The target is the bacterial ribonuclease VapC: MSYLLDTNVCIKLLNNSNLAVTHRLALQQPGEIYLCTVVQFELYYGAYRSSQIESNLAILKRFFQQFAILHFSEKSAAIAGQIRAQLSALGTPIGPYDLQIAAIALANNLVLVTHNTTEFSRVPNLQIEDWEL

The starting nanobody, numbered sequentially along its chain: EVQLVESGGGVVQPGGSLRLSCAASGFTLRYYNMSWVRQAPGKGPEWVSSIWFIGGSTYYADSVKGRFTISRDNSKNTLYLQMNSLRPEDTALYYCARETLREAYERPKSSQGTLVTVSS

All structures and effects on binding here are a prediction model's plausible guesses, not measurements.

Following the replacement of tyrosine 32 with serine, phenylalanine 53 with histidine and isoleucine 54 with valine, the nanobody shows impaired predicted binding. In the starting design, which remains the parent, Tyr32 rests on the target's Asn16, Phe53 on its Leu13 and Thr22, and Ile54 on its Leu25, Pro30 and Phe67. The variant cannot be placed reliably, perhaps because smaller or more polar side chains cover that surface poorly.

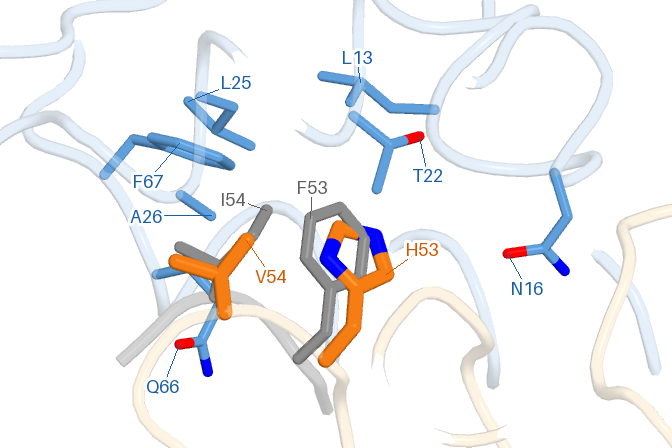
Isoleucine 54 to valine and phenylalanine 53 to histidine, with old side chains gray, new ones orange, and target residues including Thr22, Leu25 and Phe67 blue. Throughout, dashed lines are the polar contacts of just the one model drawn; some don't hold up in repeat predictions, and the text doesn't count them.

Change tryptophan 52 to glutamate, phenylalanine 53 to tryptophan and threonine 100 to glutamine, and the binder is predicted to end up weaker. The parent's Trp52 lies against the target's Leu14, Ile59, Arg62 and Phe63, a largely hydrophobic patch that probably suits a carboxylate badly. No dependable pose emerges, though, and the replacements cannot be judged separately.

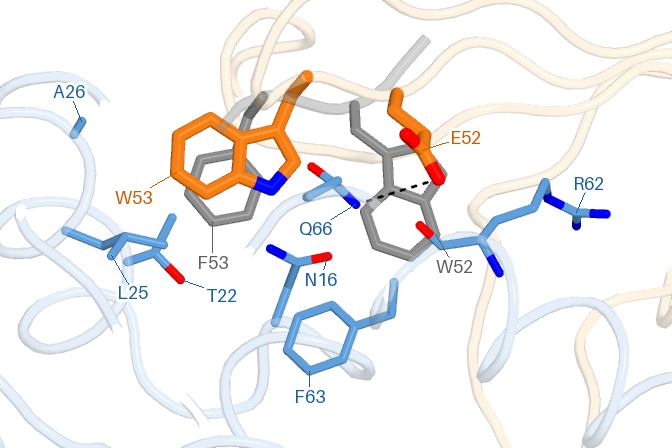
Tryptophan 52 to glutamate and phenylalanine 53 to tryptophan, with the target's Thr22, Arg62 and Phe63.

With tyrosine 31 to asparagine, isoleucine 54 to serine and glutamate 103 to glycine, affinity is estimated to be far lower than the parent's. The binding geometry becomes uncertain. Glu103 has no steady target contact to lose, so likelier causes are giving up Tyr31's packing on the target's Thr22, His23 and Ala26, and putting a small polar residue at 54.

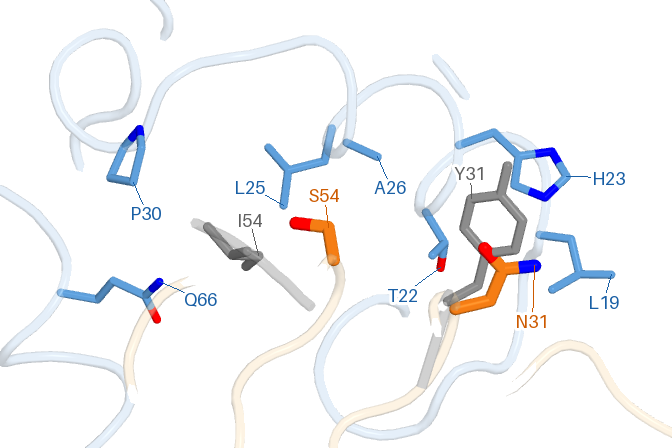
Tyrosine 31 to asparagine and isoleucine 54 to serine, overlaid on the parent's pose beside the target's Thr22, His23, Leu25 and Pro30.

Following the change of arginine 102 to glutamate, the complex shows greatly improved predicted binding. Arginine only grazes the target's Asn15, Gln52 and Asn56, whereas glutamate packs against Asn15 and makes backbone hydrogen bonds with Asn15 and Gln52. No new salt bridge appears, so the benefit may come from better seating of the loop. Although binder Tyr59 loses its hydrogen bond to target Gln66, this variant becomes the parent.

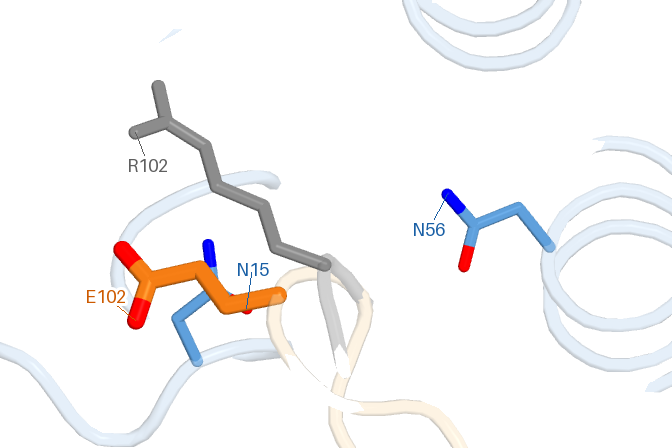
Arginine 102 to glutamate, with the target's Asn15 and Asn56.

Switch tyrosine 31 to leucine and the modelled binding ends up much weaker. Leucine still touches the target's Thr22 and His23, but loses Ala26 and the backbone hydrogen bond to Asn16. Binder residues 53 and 54 also lose contacts, suggesting that the ring helps position the neighboring loop.

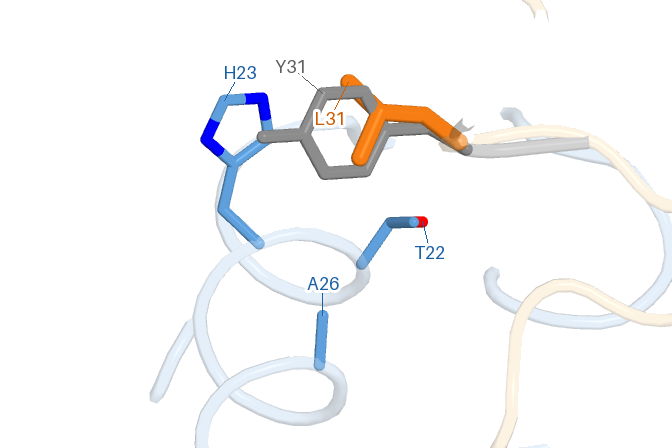
Tyrosine 31 to leucine, with the target's Thr22, His23 and Ala26.

For phenylalanine 53 to tryptophan, isoleucine 54 to phenylalanine and alanine 104 to glycine, estimated affinity is higher than the parent's. Phe54 keeps isoleucine's contacts and also reaches the target's Gln28 and Ile33. Trp53 retains the target's Thr22, Leu25 and Ala26 but drops Leu13, while binder position 104 stays marginal. Fuller packing at 54 is a plausible explanation, though not isolated here. All three replacements carry forward into the new parent.

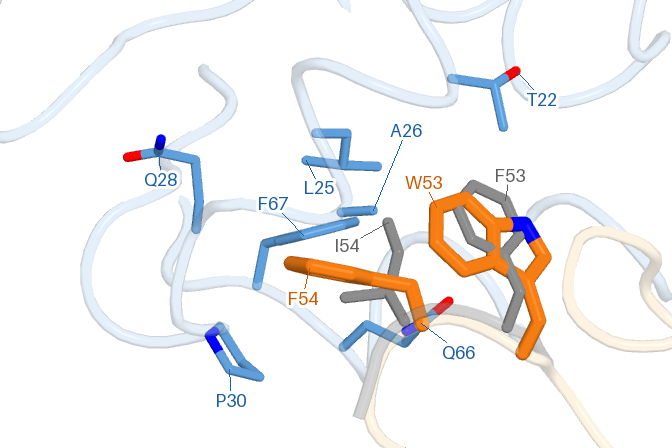
Isoleucine 54 to phenylalanine and phenylalanine 53 to tryptophan, with the target's Thr22, Leu25, Gln28, Pro30 and Phe67.

After changing phenylalanine 54 to leucine, predicted binding is severely impaired. Leucine keeps only the target's Leu25, losing Gln28, Pro30, Ile33, Phe67 and the backbone hydrogen bond to Gln66. New hydrogen bonds to that glutamine from binder Ser57 and Tyr59 do not compensate. Hydrophobicity alone seems insufficient here without the ring's size and shape.

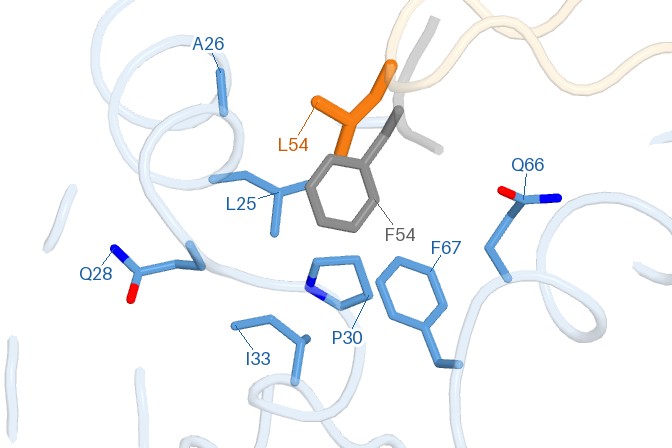
Phenylalanine 54 to leucine, with the target's Leu25, Pro30, Ile33 and Phe67.

Change asparagine 33 to leucine, phenylalanine 54 to leucine and tyrosine 59 to glutamate, and the result is predicted to be a much weaker binder. Leu33 gains the target's Ile59, Glu59 forms a salt bridge with its Arg62, and Leu54 keeps most of the ring's packing partners this time. However, hydrogen bonds from binder positions 31, 54 and 59 disappear, and Trp52 leaves the target's Leu14 and Ile59. Those losses may outweigh the gains.

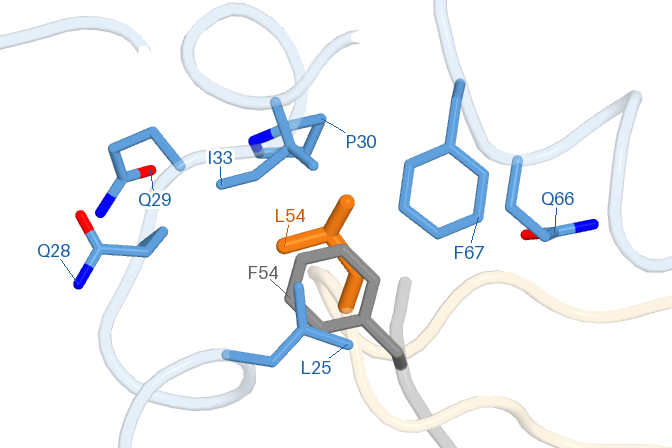
Phenylalanine 54 to leucine, with the target's Gln28, Pro30, Ile33 and Phe67.

The variant with phenylalanine 54 to methionine, glycine 104 to tyrosine and tyrosine 105 to valine has an estimated affinity far below the parent's. It removes both the ring at 54 and Tyr105, which leans on the target's Ser55 and hydrogen bonds to its Arg62. Either loss, or added bulk at 104, could matter, but there is no trustworthy pose to decide from.

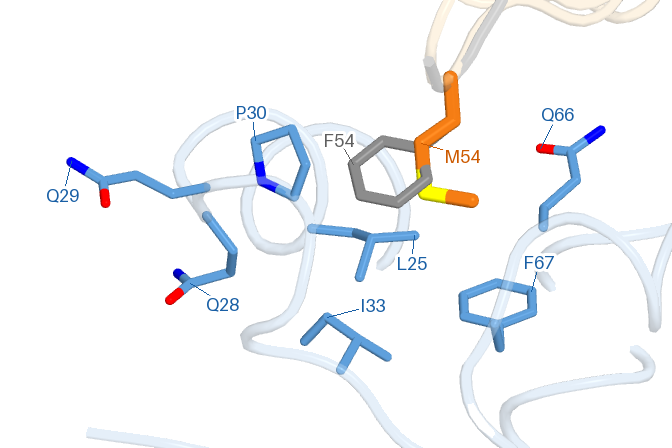
Phenylalanine 54 to methionine, with the target's Leu25, Pro30, Ile33 and Phe67.

Following tyrosine 32 to phenylalanine, asparagine 33 to aspartate and serine 57 to arginine, computed binding is much poorer. Phe32 still meets the target's Asn16, and Asp33 finds no steady partner. Arg57 lies along the target's Gln65 and Gln66 and hydrogen bonds to the Gln65 backbone, but Phe54 loses its backbone bond to Gln66. The arginine may displace its own loop, or the new charge at 33 may be poorly accommodated.

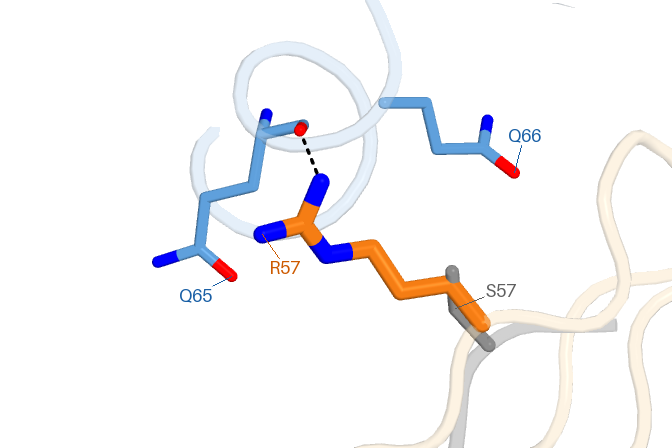
Serine 57 to arginine, with the target's Gln65 and Gln66.

Switch tyrosine 32 to asparagine and the variant is expected to bind about as well as the parent. Packing against the target's Asn16 gives way to a hydrogen bond with it, while binder Leu101 and Glu102 trade some contacts for others. The exchange looks roughly even, and the parent keeps Tyr32.

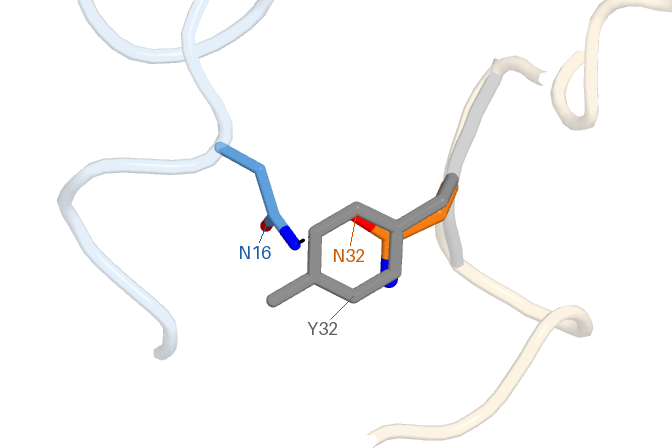
Tyrosine 32 to asparagine, with the target's Asn16.

With tryptophan 53 to asparagine, phenylalanine 54 to isoleucine and threonine 100 to glycine, estimated affinity falls far below the parent's. Asn53 merely brushes the target's Thr22, Leu25 and Ala26, Ile54 holds only its Leu25 and Pro30, and Gly100 gives up its Asn15. Binder Tyr31 and Trp52 lose contacts too, so shrinking these side chains together appears to loosen the wider interface.

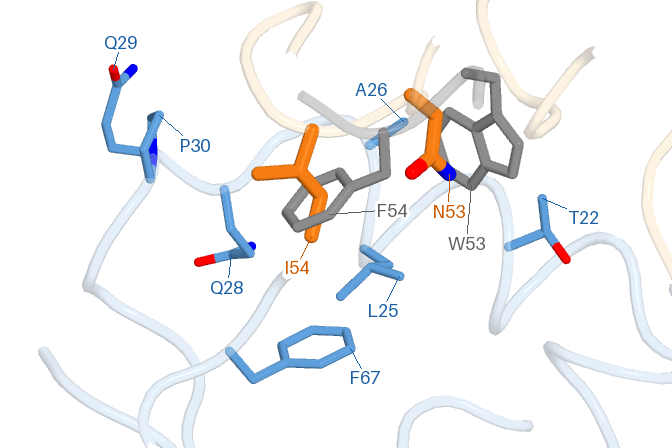
Phenylalanine 54 to isoleucine and tryptophan 53 to asparagine, with the target's Thr22, Leu25, Ala26 and Pro30.

Following phenylalanine 54 to leucine, tyrosine 59 to leucine and glycine 104 to tyrosine, the complex shows greatly impaired predicted binding. Its arrangement is too uncertain to read contacts from. Leu54 is already costly alone, and Leu59 lacks the hydroxyl that presumably lets Tyr59 bond to the backbone of target Arg62.

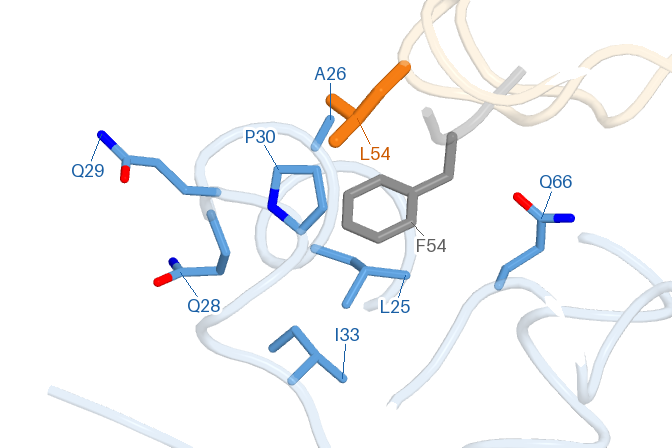
Phenylalanine 54 to leucine, with the target's Leu25, Gln28, Pro30 and Ile33.

Change glutamate 99 to aspartate and the binder comes out far weaker in the prediction. Aspartate preserves both the packing on the target's Ile59 and the salt bridge with its Arg62. Elsewhere, binder Leu101 loses Ile59 and binder Ser50 picks up Arg62. The shorter side chain may tug the loop out of place, but the contacts do not really explain so large a drop.

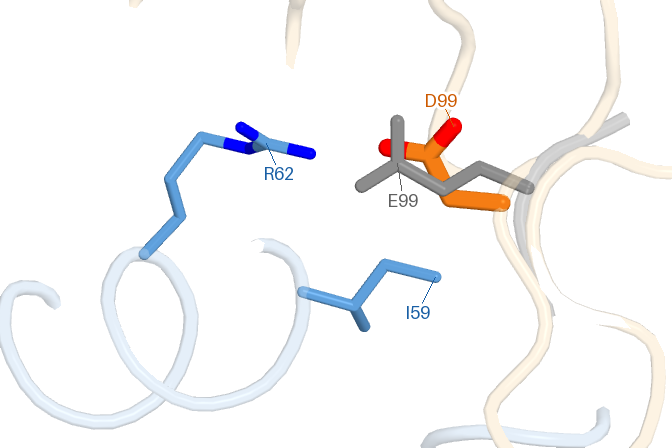
Glutamate 99 to aspartate, with the target's Ile59 and Arg62.

For phenylalanine 54 to glutamine, threonine 100 to asparagine and tyrosine 105 to phenylalanine, affinity is estimated to be far lower than the parent's. No reliable pose is found. A polar amide at the mostly hydrophobic site around 54 could contribute, as could removing the hydroxyl at 105 that probably bonds to target Arg62.

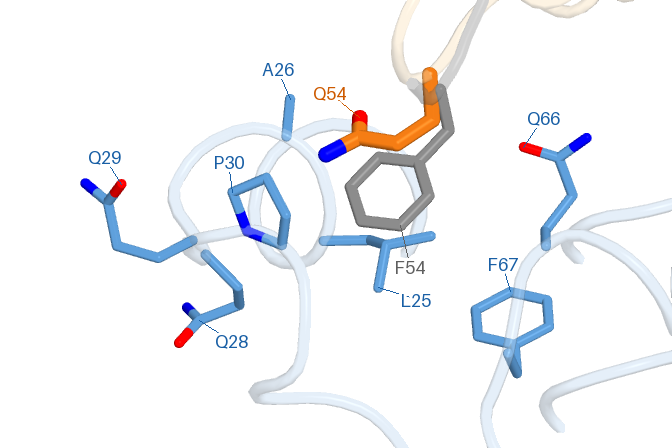
Phenylalanine 54 to glutamine, with the target's Leu25, Pro30, Gln66 and Phe67.

The best design overall carries phenylalanine 53 to tryptophan, isoleucine 54 to phenylalanine, arginine 102 to glutamate and alanine 104 to glycine. It has a confidently modelled interface and is predicted to bind far better than the start.

Its sequence: EVQLVESGGGVVQPGGSLRLSCAASGFTLRYYNMSWVRQAPGKGPEWVSSIWWFGGSTYYADSVKGRFTISRDNSKNTLYLQMNSLRPEDTALYYCARETLEEGYERPKSSQGTLVTVSS

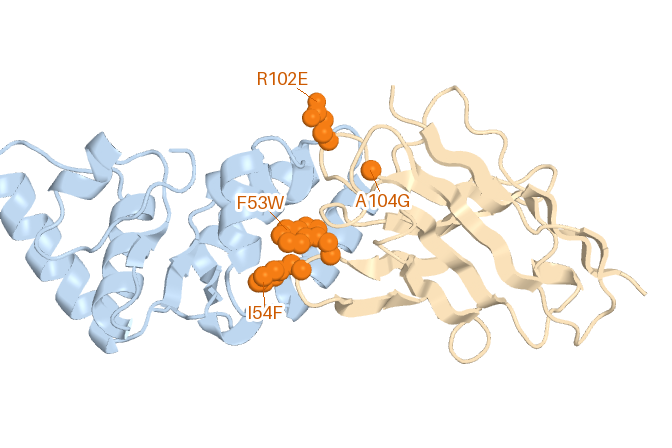
The whole final complex, with the target pale blue, the binder pale orange and side chains that differ from the start as orange spheres.

Against this target, the predictions favor a run of aromatics at binder positions 52 to 54. Trp52 covers the target's Leu14, Ile59, Arg62 and Phe63, Trp53 its Thr22, Leu25 and Ala26, and Phe54 the patch around its Pro30, Ile33 and Phe67. Of these, only Phe54 is supported by a lone replacement. Similar direct evidence favors Tyr31 over leucine against the target's Thr22 and His23, whereas binder position 32 tolerates asparagine.

In the binder's third loop, they favor glutamate over arginine at 102, beside target Asn15, and glutamate over aspartate at 99, paired with target Arg62. Binder Trp47, Tyr59 and Tyr105 also engage that arginine, and Leu101, never varied, sits against the target's Leu14, Ile59 and Leu60. The predictions argue against smaller or polar substitutes for the rings at 52 to 54, against assuming a conservative replacement is harmless, and against adding hydrogen bonds or salt bridges at the expense of existing packing and backbone contacts.